# Tuning a helical minibinder against a DUF4240 domain-containing protein

Target, a DUF4240 domain-containing protein or one domain of it: MDTTDFWNLIDDARAQVTDPTDAEAVVERASALLAARPRGEIVAAQQLLWDLMAASYRAPLWAAAYTINGGCSDDGFDYFRGWLIAQGREVFERVVADPDTLAELPVIGAAAPEGLEMECERMLGIAWDAHLAATGEELPGHSFTIDYPALDPEWDFDFDDAERVALRLPKLDALYA

Starting binder, 63 residues: RRFDFLDDDLYRFFQRNIRLYRRYERNGFSYDGLTDEQREFVDEMEDHREEFDLWKLYKKYRR

Here is the predicted structure of the unmutated complex.
């Protein structure tokens, strides 16, 4: 299993659920599809997940998550990126490149007036759930590494500073103002 | 949710208005540039100061 195979798994799951913007439904279905794969591919999927978590570990995206969720700890940012992965490859890549485009997603436009948070902790355990379902055993220890990059120092400011965030994320600011 | 001392409606109210409050705070707690509705929201958040402070800690440090 490679990164393209992982995204095909997610996109296939999204095509099979009633509401593909519902990250919990997507990850539940994706884990079930993964559980039908050979064990070696189930184990490999956990590293591929953390590779995507590292690829999205970017300060501009954290500022966007902070804006949407009304605050965003280290764990909150992990859960936000889990939600983002569930939105599929096209959305993930566009949003990581330009987080202000989150304001263009219908699911975000619907969530903002309701005060809904975008989080999916369950995505972080997609291969653990699949491995347990397939074998009755937990995922082997030390089967993956987490290697987060350094954050951009030009974004090293307090995201409570609404004016600085608004200047950089004007579409999200307009939606959450 | 890791805690349940806070009413869900109040939680959502803080969630919806936190960015407005941060602008109000940065402006020296001034109503300048706020609509009448926005002023009412920041006043209501101040009326719930204890719950709001706990909500901010939760959002910043939760695990």
């Amino acid at each position: 299993m490679d990164t393209t195979d992982f995204w095909n798994l997610i996109d296939d799951a999204r095509a099979q659920v009633t509401d593909p913007t519902d990250a919990e439904a997507v990850v539940e279905r994706a884990s079930a599809l993964l559980a039908a794969r050979p064990r070696g591919e189930i184990v490999a999927a956990q590293q591929l997940l953390w590779d995507l978590m590292a690829a999205s570990y970017r300060a501009p995206l954290w500022a966007a998550a902070y804006t949407i969720n009304g605050g965003c700890s280290d764990d909150g940012f992990d859960y936000f990126r889990g939600w983002l992965i569930a939105q599929g490859r096209e959305v993930f890549e566009r949003v990581v490149a330009d987080p202000d485009t989150l304001a263009e997603l219908p699911v975000i436009g619907a969530a903002a007036p309701e005060g809904l948070e975008m989080e999916c902790e369950r995505m972080l355990g997609i291969a653990w759930d699949a491995h347990l379902a397939a074998t009755g055993e937990e995922l082997p220890g030390h089967s993956f590494t987490i290697d987060y990059p350094a954050l951009d120092p030009e974004w090293d400011f307090d995201f409570d500073d609404a004016e600085r965030v608004a200047l950089r994320l004007p579409k999200l600011d307009a939606l959450y103002a | 949710r890791r805690f349940d001392f806070l009413d869900d409606d109040l939680y959502r109210f803080f969630q919806r208005n936190i960015r407005l409050y941060r602008r109000y705070e940065r402006n020296g707690f001034s109503y300048d540039g706020l609509t009448d509705e926005q002023r009412e929201f920041v006043d209501e958040m101040e009326d719930h100061r204890e719950e709001f402070d706990l909500w901010k800690l939760y959002k910043k440090y939760r695990r």

The site on the target ran from helical Tyr66–Asn69 through a glycine-rich loop, Gly70–Ser73, and on to Gly76 and Tyr79. It also took in the glutamate-rich stretch Pro113–Glu119, an aspartate cluster (Asp158, Asp160 and Asp161), and a patch around Asp173, Tyr176 and Ala177. The starting binder met this acidic surface with Tyr11, Gln15, Arg19 and Arg22 from helix 1, and Lys59 and Arg62 from helix 2.

All structures and outcomes here came from computational prediction, and none was measured. Each round was compared with the parent sequence, meaning the best design up to that point.

## Round 1: Trp55Tyr/Lys59Ser

Both changes were in binder helix 2. Trp55 only grazed the target's Gly70, while Lys59 hydrogen-bonded to the backbone of Asn69, lay against Gly71 and formed a salt bridge with Glu117.

The binder with Trp55Tyr/Lys59Ser was predicted to underperform the parent sequence, and was dropped. It had no reliable placement on the target. Serine lacks both the reach and the charge of lysine, which was a plausible cause, but this round could not separate the two changes.

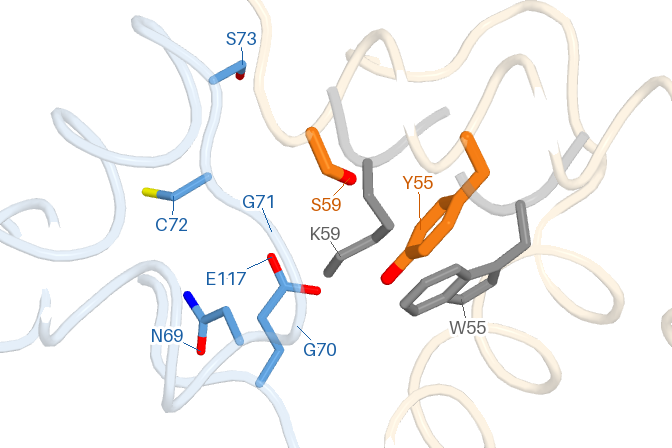
Trp55Tyr and Lys59Ser near target Asn69–Ser73 and Glu117, with old side chains in gray, new ones in orange and target residues in blue. These views use one predicted model apiece and draw its polar contacts as dashes; the text goes by what most predictions agree on, which may be fewer bonds.

## Round 2: Arg19Glu/Arg23Gln/Arg26Leu

Three arginines in binder helix 1 were replaced. Arg19 had rested against the target's Tyr176, Arg23 had brushed Ala177, and Arg26 had made no lasting contact.

The bottom line was poorer predicted binding, so the parent sequence stayed. No trustworthy complex emerged. Removing three positive charges and adding a negative one probably suited the acidic site badly, though no single change could be blamed.

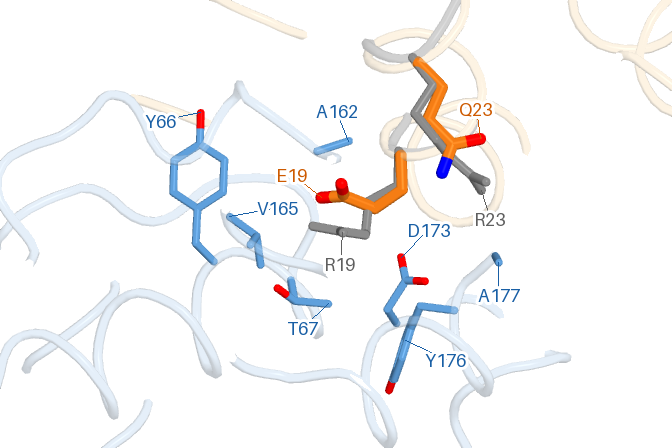
Arg19Glu and Arg23Gln, laid onto the parent's pose, with target residues including Asp173, Tyr176 and Ala177.

## Round 3: Ile18Trp/Asp47Glu/Arg62Met

Ile18, in binder helix 1, only just reached the target's Gly70. In helix 2, Asp47 had no regular partner, while Arg62 made a salt bridge with Glu119 and hydrogen-bonded through its backbone to Ser73.

The predicted call on this trio was enhanced binding, and it became the parent sequence. Trp18 lay against Gly70, Glu47 stayed out of contact, and Met62 only skimmed Ser73 and Asp75. The binder's Lys59 gained contact with Gly70, and the backbone of Arg63 picked up hydrogen bonds to Ser73 and the Gly76 backbone.

Glycine leaves the main chain exposed for a flat ring to cover, so tryptophan may have helped, although the credit belonged to the whole set.

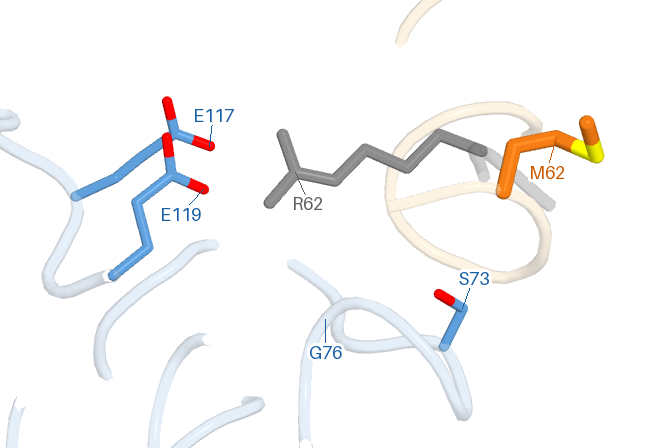
Arg62Met beside target Ser73, Gly76, Glu117 and Glu119.

## Round 4: Gln15Asn

Gln15, in binder helix 1, hydrogen-bonded to the backbone of the target's Asn69 and sat against Gly115 and Glu117.

For the Gln15Asn variant, predicted affinity stayed about level, and glutamine was kept. The shorter amide hydrogen-bonded to the backbone of Gly115 instead and still touched that residue. One backbone partner seemed about as good as the other.

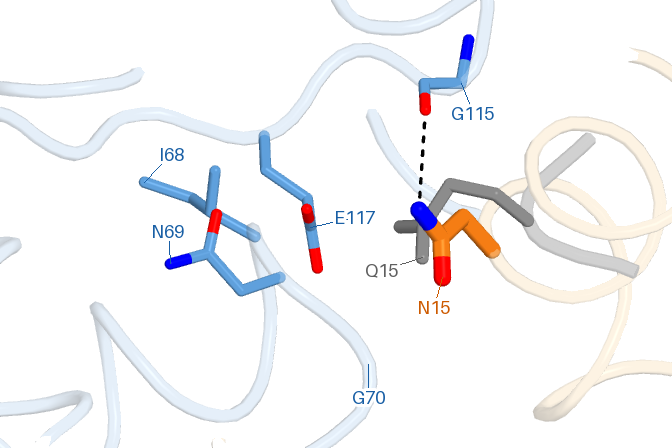
Gln15Asn among target Asn69, Gly115 and Glu117.

## Round 5: Trp55His

This change put a smaller, more polar ring in binder helix 2, where Trp55 had only a glancing contact with the target's Gly70.

Trp55His was predicted to be strongly unfavorable and was discarded. The binder could no longer be placed with confidence. So light a contact did not explain so large a loss. Perhaps the hydrophobic ring also supported the binder's own structure.

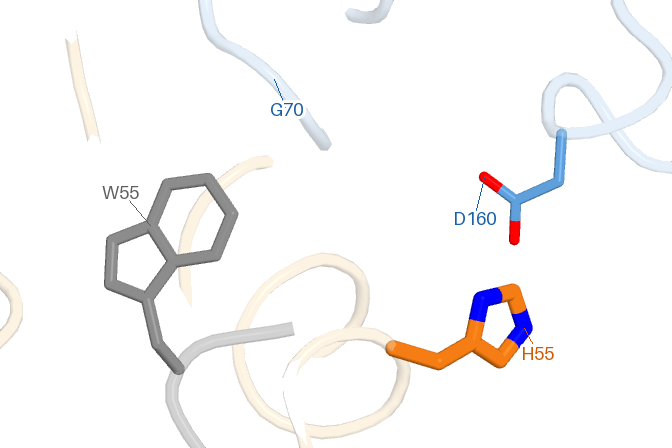
Trp55His, laid onto the parent's pose, with target Gly70 and Asp160.

## Round 6: Arg16Gln

Arg16, in binder helix 1, lay along the target's Glu114 and formed a salt bridge with it.

The binder with Arg16Gln was predicted to roughly match the parent sequence, which was retained. Gln16 kept only a faint contact with Glu114. The binder's Tyr11 also lost its hydrogen bond and packing with Glu117, and Gln15 lost its hydrogen bond to Asn69. With so little effect on the outcome, these interactions appeared dispensable in this setting.

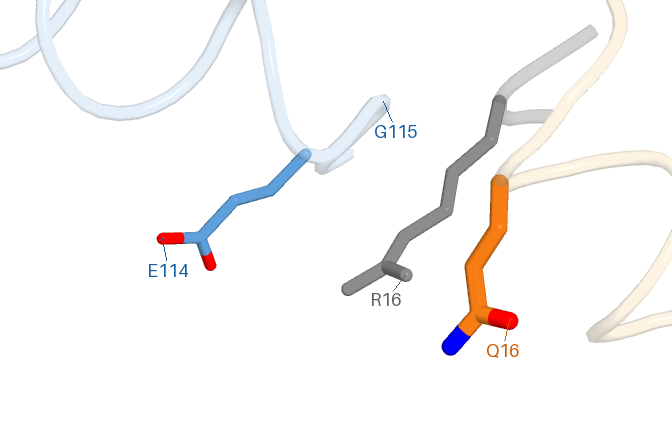
Arg16Gln next to target Glu114 and Gly115.

## Round 7: Arg16His/Arg19Asp

In binder helix 1, Arg16 was paired with the target's Glu114. Arg19 rested on Tyr176 and now also hydrogen-bonded to its backbone.

The verdict was much poorer predicted binding, with no dependable pose, and neither change was kept. Since position 16 had just tolerated losing its charge, the aspartate at 19 was the likelier culprit, though histidine was never tested alone.

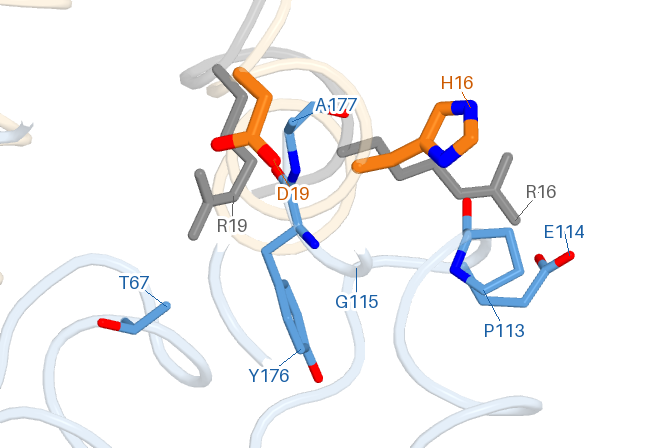
Arg16His and Arg19Asp, laid onto the parent's pose, with target residues including Glu114, Gly115 and Tyr176.

## Round 8: Arg19Glu

Here the binder's Arg19 was changed on its own, from the same position against the ring and backbone of the target's Tyr176.

The prediction called for sharply reduced binding, so arginine stayed. No convincing complex was found. Glutamate cannot donate a side-chain hydrogen bond to a backbone carbonyl, and it would bring negative charge toward the target's Asp173. That reading also fitted the two earlier variants with an acid at position 19.

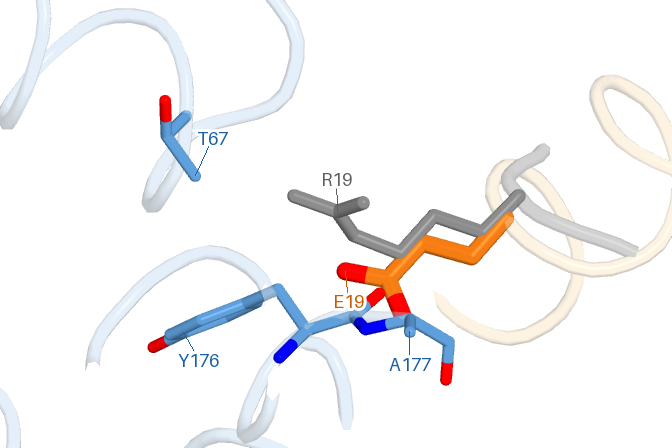
Arg19Glu, laid onto the parent's pose, with target Thr67, Tyr176 and Ala177.

## Round 9: Lys59Tyr

Lys59, in binder helix 2, hydrogen-bonded to the backbone of the target's Asn69, leaned on Gly70 and formed a salt bridge with Glu117. Its own backbone was hydrogen-bonded to that of Cys72.

For the Lys59Tyr variant, predicted affinity fell steeply, and the change was rejected. The binding pose became uncertain. Lysine's slim chain and charged tip could serve a backbone carbonyl and a carboxylate together, which a bulky neutral ring presumably could not.

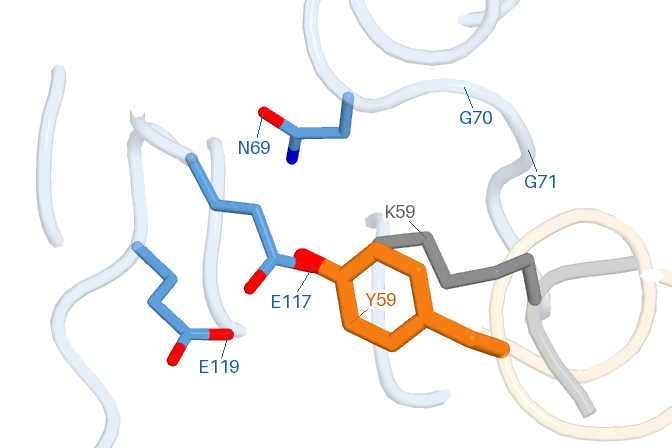
Lys59Tyr, laid onto the parent's pose, with target Asn69–Gly71, Glu117 and Glu119.

## Round 10: Gln15Met

The binder's Gln15, hydrogen-bonded to the target's Asn69 backbone and touching Gly115 and Glu117, was exchanged for a nonpolar residue of similar length.

Gln15Met came out favorable in the prediction and joined the parent sequence. Met15 nestled against Asn69, Gly115 and Glu117 without the hydrogen bond. The binder's Lys59 gained contact with Gly71 and a main-chain hydrogen bond with Ser73, while Arg63 lost a salt bridge to Glu119.

Taken with the level result for asparagine, this suggested that filling the space mattered more than any particular hydrogen bond. Methionine also costs less than an amide to remove from water.

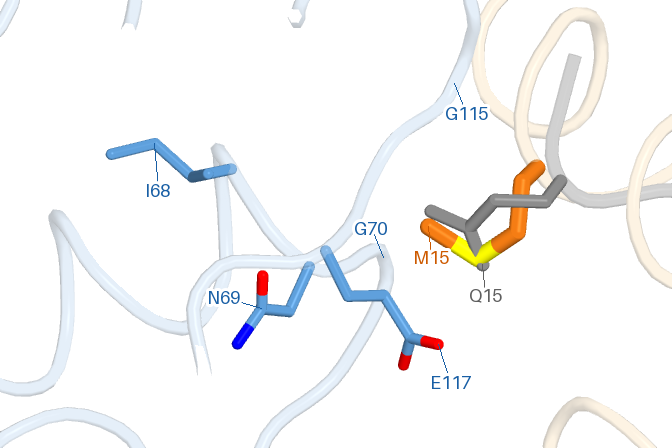
Gln15Met among target Asn69, Gly70, Gly115 and Glu117.

## Round 11: Arg2Glu

Arg2, in the binder's N-terminal loop, formed salt bridges with the target's Glu117 and Glu119 in this parent.

The binder with Arg2Glu was predicted to bind less well than the parent sequence, and was set aside. Glu2 found no stable partner. The binder's Arg63 regained its salt bridge to Glu119, but Lys59 lost its new contacts with Gly71 and Ser73. Turning attraction into repulsion near the glutamates was the likely cost.

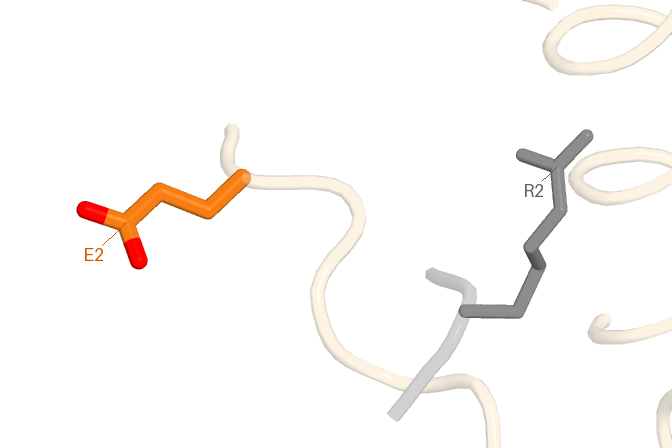
Arg2Glu, with the old binder laid onto the new pose and no target residue close enough to draw.

## Round 12: Trp55Tyr

This change from round 1 was now made alone. The binder's Trp55 still only brushed the target's Gly70.

The bottom line was far poorer predicted binding, and tryptophan stayed. The variant had no well-defined pose, and again the contacts did not account for the loss. Tyrosine and histidine both bring a smaller ring with an exposed polar group, so either size or polarity could have been responsible.

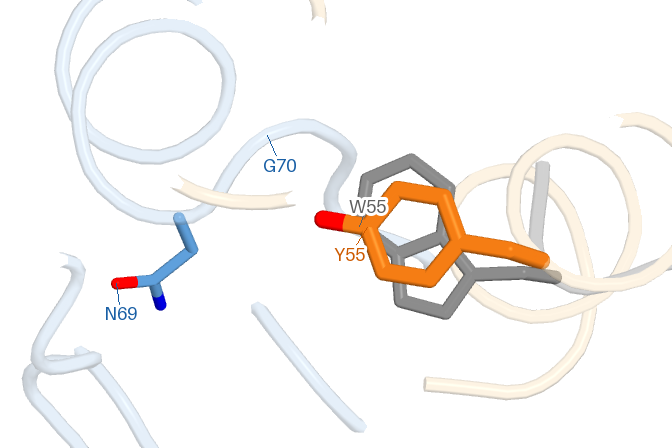
Trp55Tyr near target Asn69 and Gly70.

## Round 13: Arg16His/Lys59Met/Tyr61Ala

By now the binder's Arg16 made only light contact with the target's Glu114 and Gly115, as did Tyr61 in helix 2 with Ser73. Lys59 engaged the whole stretch from Asn69 to Ser73, along with Glu117.

The predicted call was greatly reduced binding, and all three changes were dropped. No credible pose remained. Lys59Met was the main suspect, because methionine has roughly lysine's shape but no charged amine, although the other two changes may have contributed.

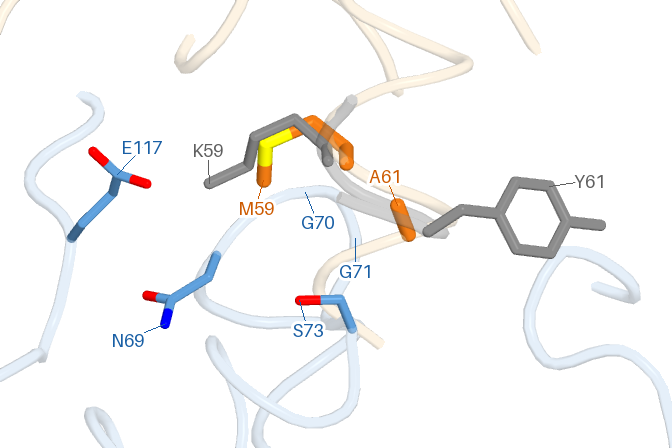
Lys59Met and Tyr61Ala, laid onto the parent's pose, with target Asn69–Gly71, Ser73 and Glu117.

## Round 14: Lys59Ala

This change trimmed the binder's Lys59, with its contacts to the target's Asn69–Ser73 and Glu117, to a methyl group.

For the Lys59Ala variant, predicted affinity dropped a long way, and lysine was retained. The binder again lacked a reliable position. Alanine could hardly clash, so the loss pointed to something lysine supplied. Serine, tyrosine, methionine and alanine all lacked its positive charge, and every variant carrying one had fared worse.

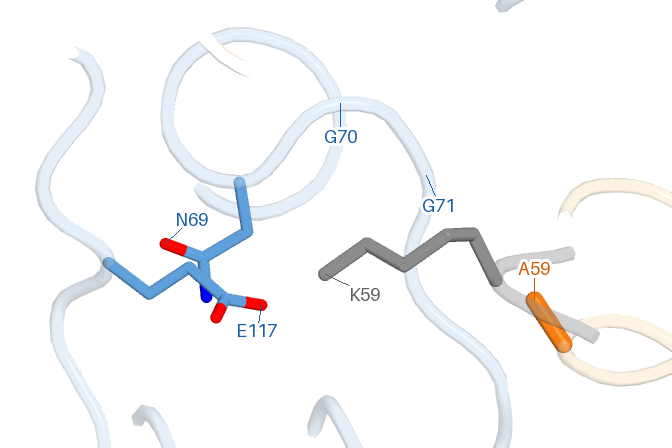
Lys59Ala, laid onto the parent's pose, with target Asn69–Gly71 and Glu117.

## Round 15: Arg22Leu

Arg22, in binder helix 1, formed a salt bridge with the target's Asp160.

Arg22Leu was computed to be favorable and was carried forward. Leu22 sat against Asp160, and the salt bridge passed to Lys56 in binder helix 2. The binder's Trp18 gained contacts with Tyr66 and Thr67, while Lys59 gave up those with Gly71 and Ser73. The compact leucine may have let Trp18 settle more closely while leaving the aspartate available to another basic residue.

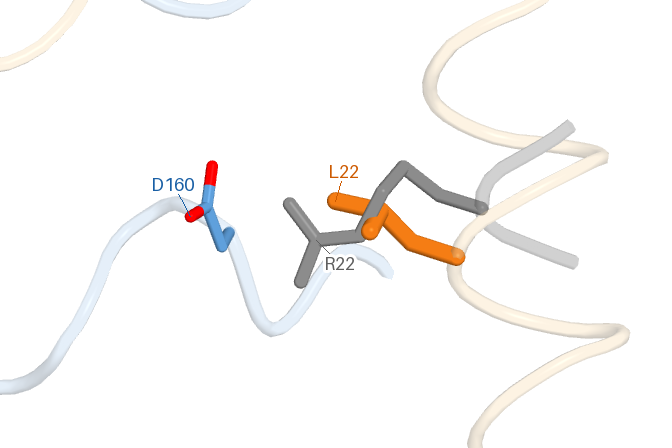
Arg22Leu beside target Asp160.

## Round 16: Trp18Gln

Trp18, in binder helix 1, now covered the target's Tyr66, Thr67 and Gly70.

The binder with Trp18Gln was predicted to fall short of the parent sequence, so tryptophan was kept. Gln18 merely grazed Gly70 and Asp160, and the binder's Trp55 lost the packing against Gly70 that it had in this parent. This isolated position 18 and suggested that the broad ring was useful, since both isoleucine and glutamine had made only marginal contact.

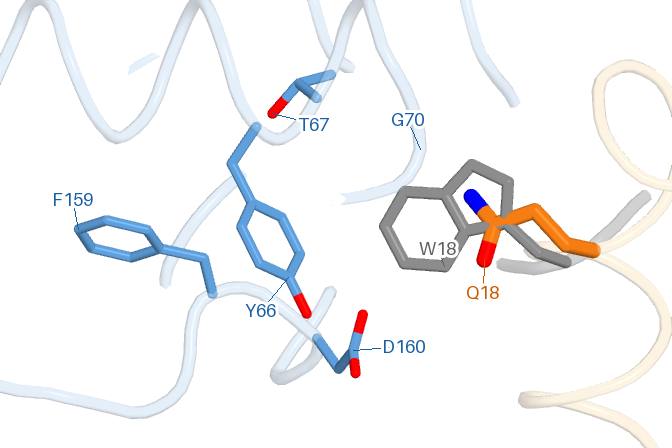
Trp18Gln with target residues including Tyr66, Thr67, Gly70 and Asp160.

## Round 17: Trp55Phe/Lys56Arg

These neighbors sat in binder helix 2, with Trp55 against the target's Gly70 and Lys56 in a salt bridge with Asp160.

The upshot was improved predicted binding, and the pair entered the parent sequence. Phe55 made no persistent target contact. Arg56 kept the salt bridge and added hydrogen bonds to Tyr66 and the Gly70 backbone, as its guanidinium group can serve several acceptors at once.

That made arginine the plausible source of the gain, but neither change was tested alone. Phenylalanine was at least tolerated in this pairing, hinting that polarity, more than size, had been the trouble with tyrosine and histidine.

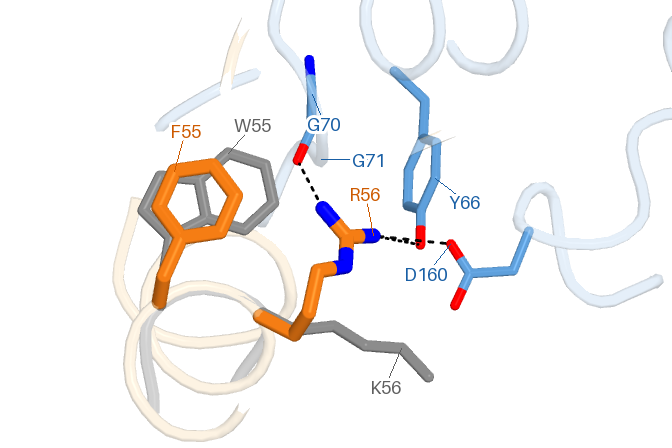
Trp55Phe and Lys56Arg with target Tyr66, Gly70, Gly71 and Asp160.

## Round 18: Arg1Ser

Arg1, at the tip of the binder's N-terminal loop, had no consistent contact with the target.

The predicted call was essentially no effect on binding, and the parent sequence stood. Ser1 was equally unengaged, which suggested that a positive charge added little without a partner.

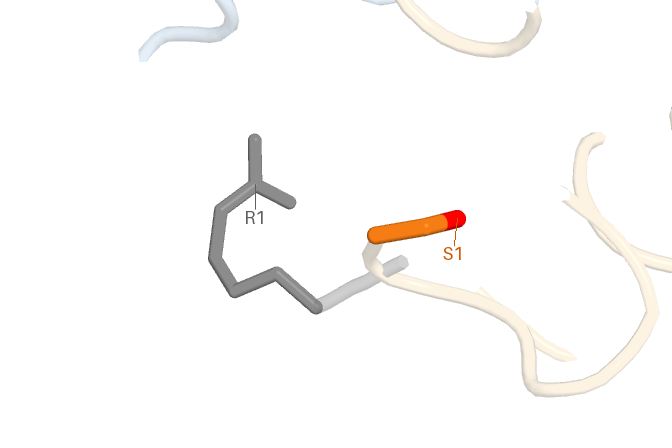
Arg1Ser, with the old binder laid onto the new pose and no target residue close enough to draw.

## The final design

The best design came from round 17 and carried Gln15Met/Ile18Trp/Arg22Leu/Asp47Glu/Trp55Phe/Lys56Arg/Arg62Met. It was predicted to bind far better than the starting binder, with a confidently modelled interface.

Final sequence: RRFDFLDDDLYRFFMRNWRLYLRYERNGFSYDGLTDEQREFVDEMEEHREEFDLFRLYKKYMR

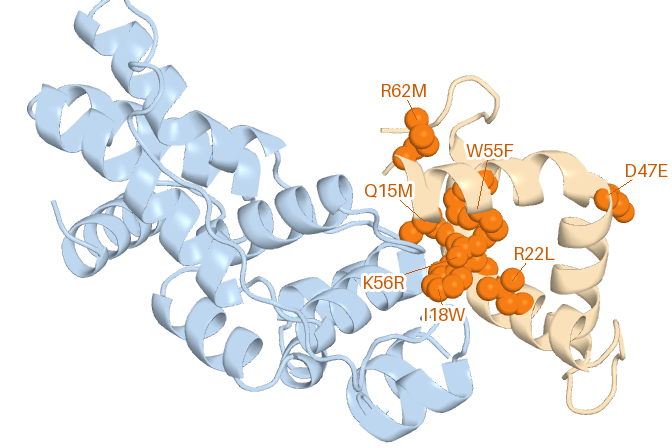
The whole final complex, with the target in pale blue, the binder in pale orange and side chains that differ from the start as orange spheres.

## What this target wants from a binder

The predictions favored nonpolar packing around the target's glycine-rich loop, supported by well-placed basic side chains. The clearest requirements were lysine at binder position 59, linking the target's Asn69 backbone to Glu117, and arginine at 19, which in the final model engaged Tyr176 and Asp173. Arginine at 56 looked well suited to Tyr66, Gly70 and Asp160, though it was only tested alongside Phe55.

For packing, the predictions favored methionine at binder position 15, between the target's Asn69 and Gly115, tryptophan at 18 over Tyr66, Thr67 and Gly70, and leucine at 22 beside Asp160. Position 55 appeared to need a hydrophobic aromatic ring even with little target contact.

The final model also paired the binder's Tyr11 with Glu117, Arg26 with Asp161, Lys60 with Asp158 and Asp160, and Arg63 with Glu119, but none of these was changed on its own. Some positive charges were expendable, as the arginines at 1, 16, 22 and 62 could be replaced in designs predicted to do as well or better.

The predictions argued against acids at binder positions 2 and 19, neutral residues at 59, tyrosine or histidine at 55, and trading the ring at 18 for a smaller polar side chain.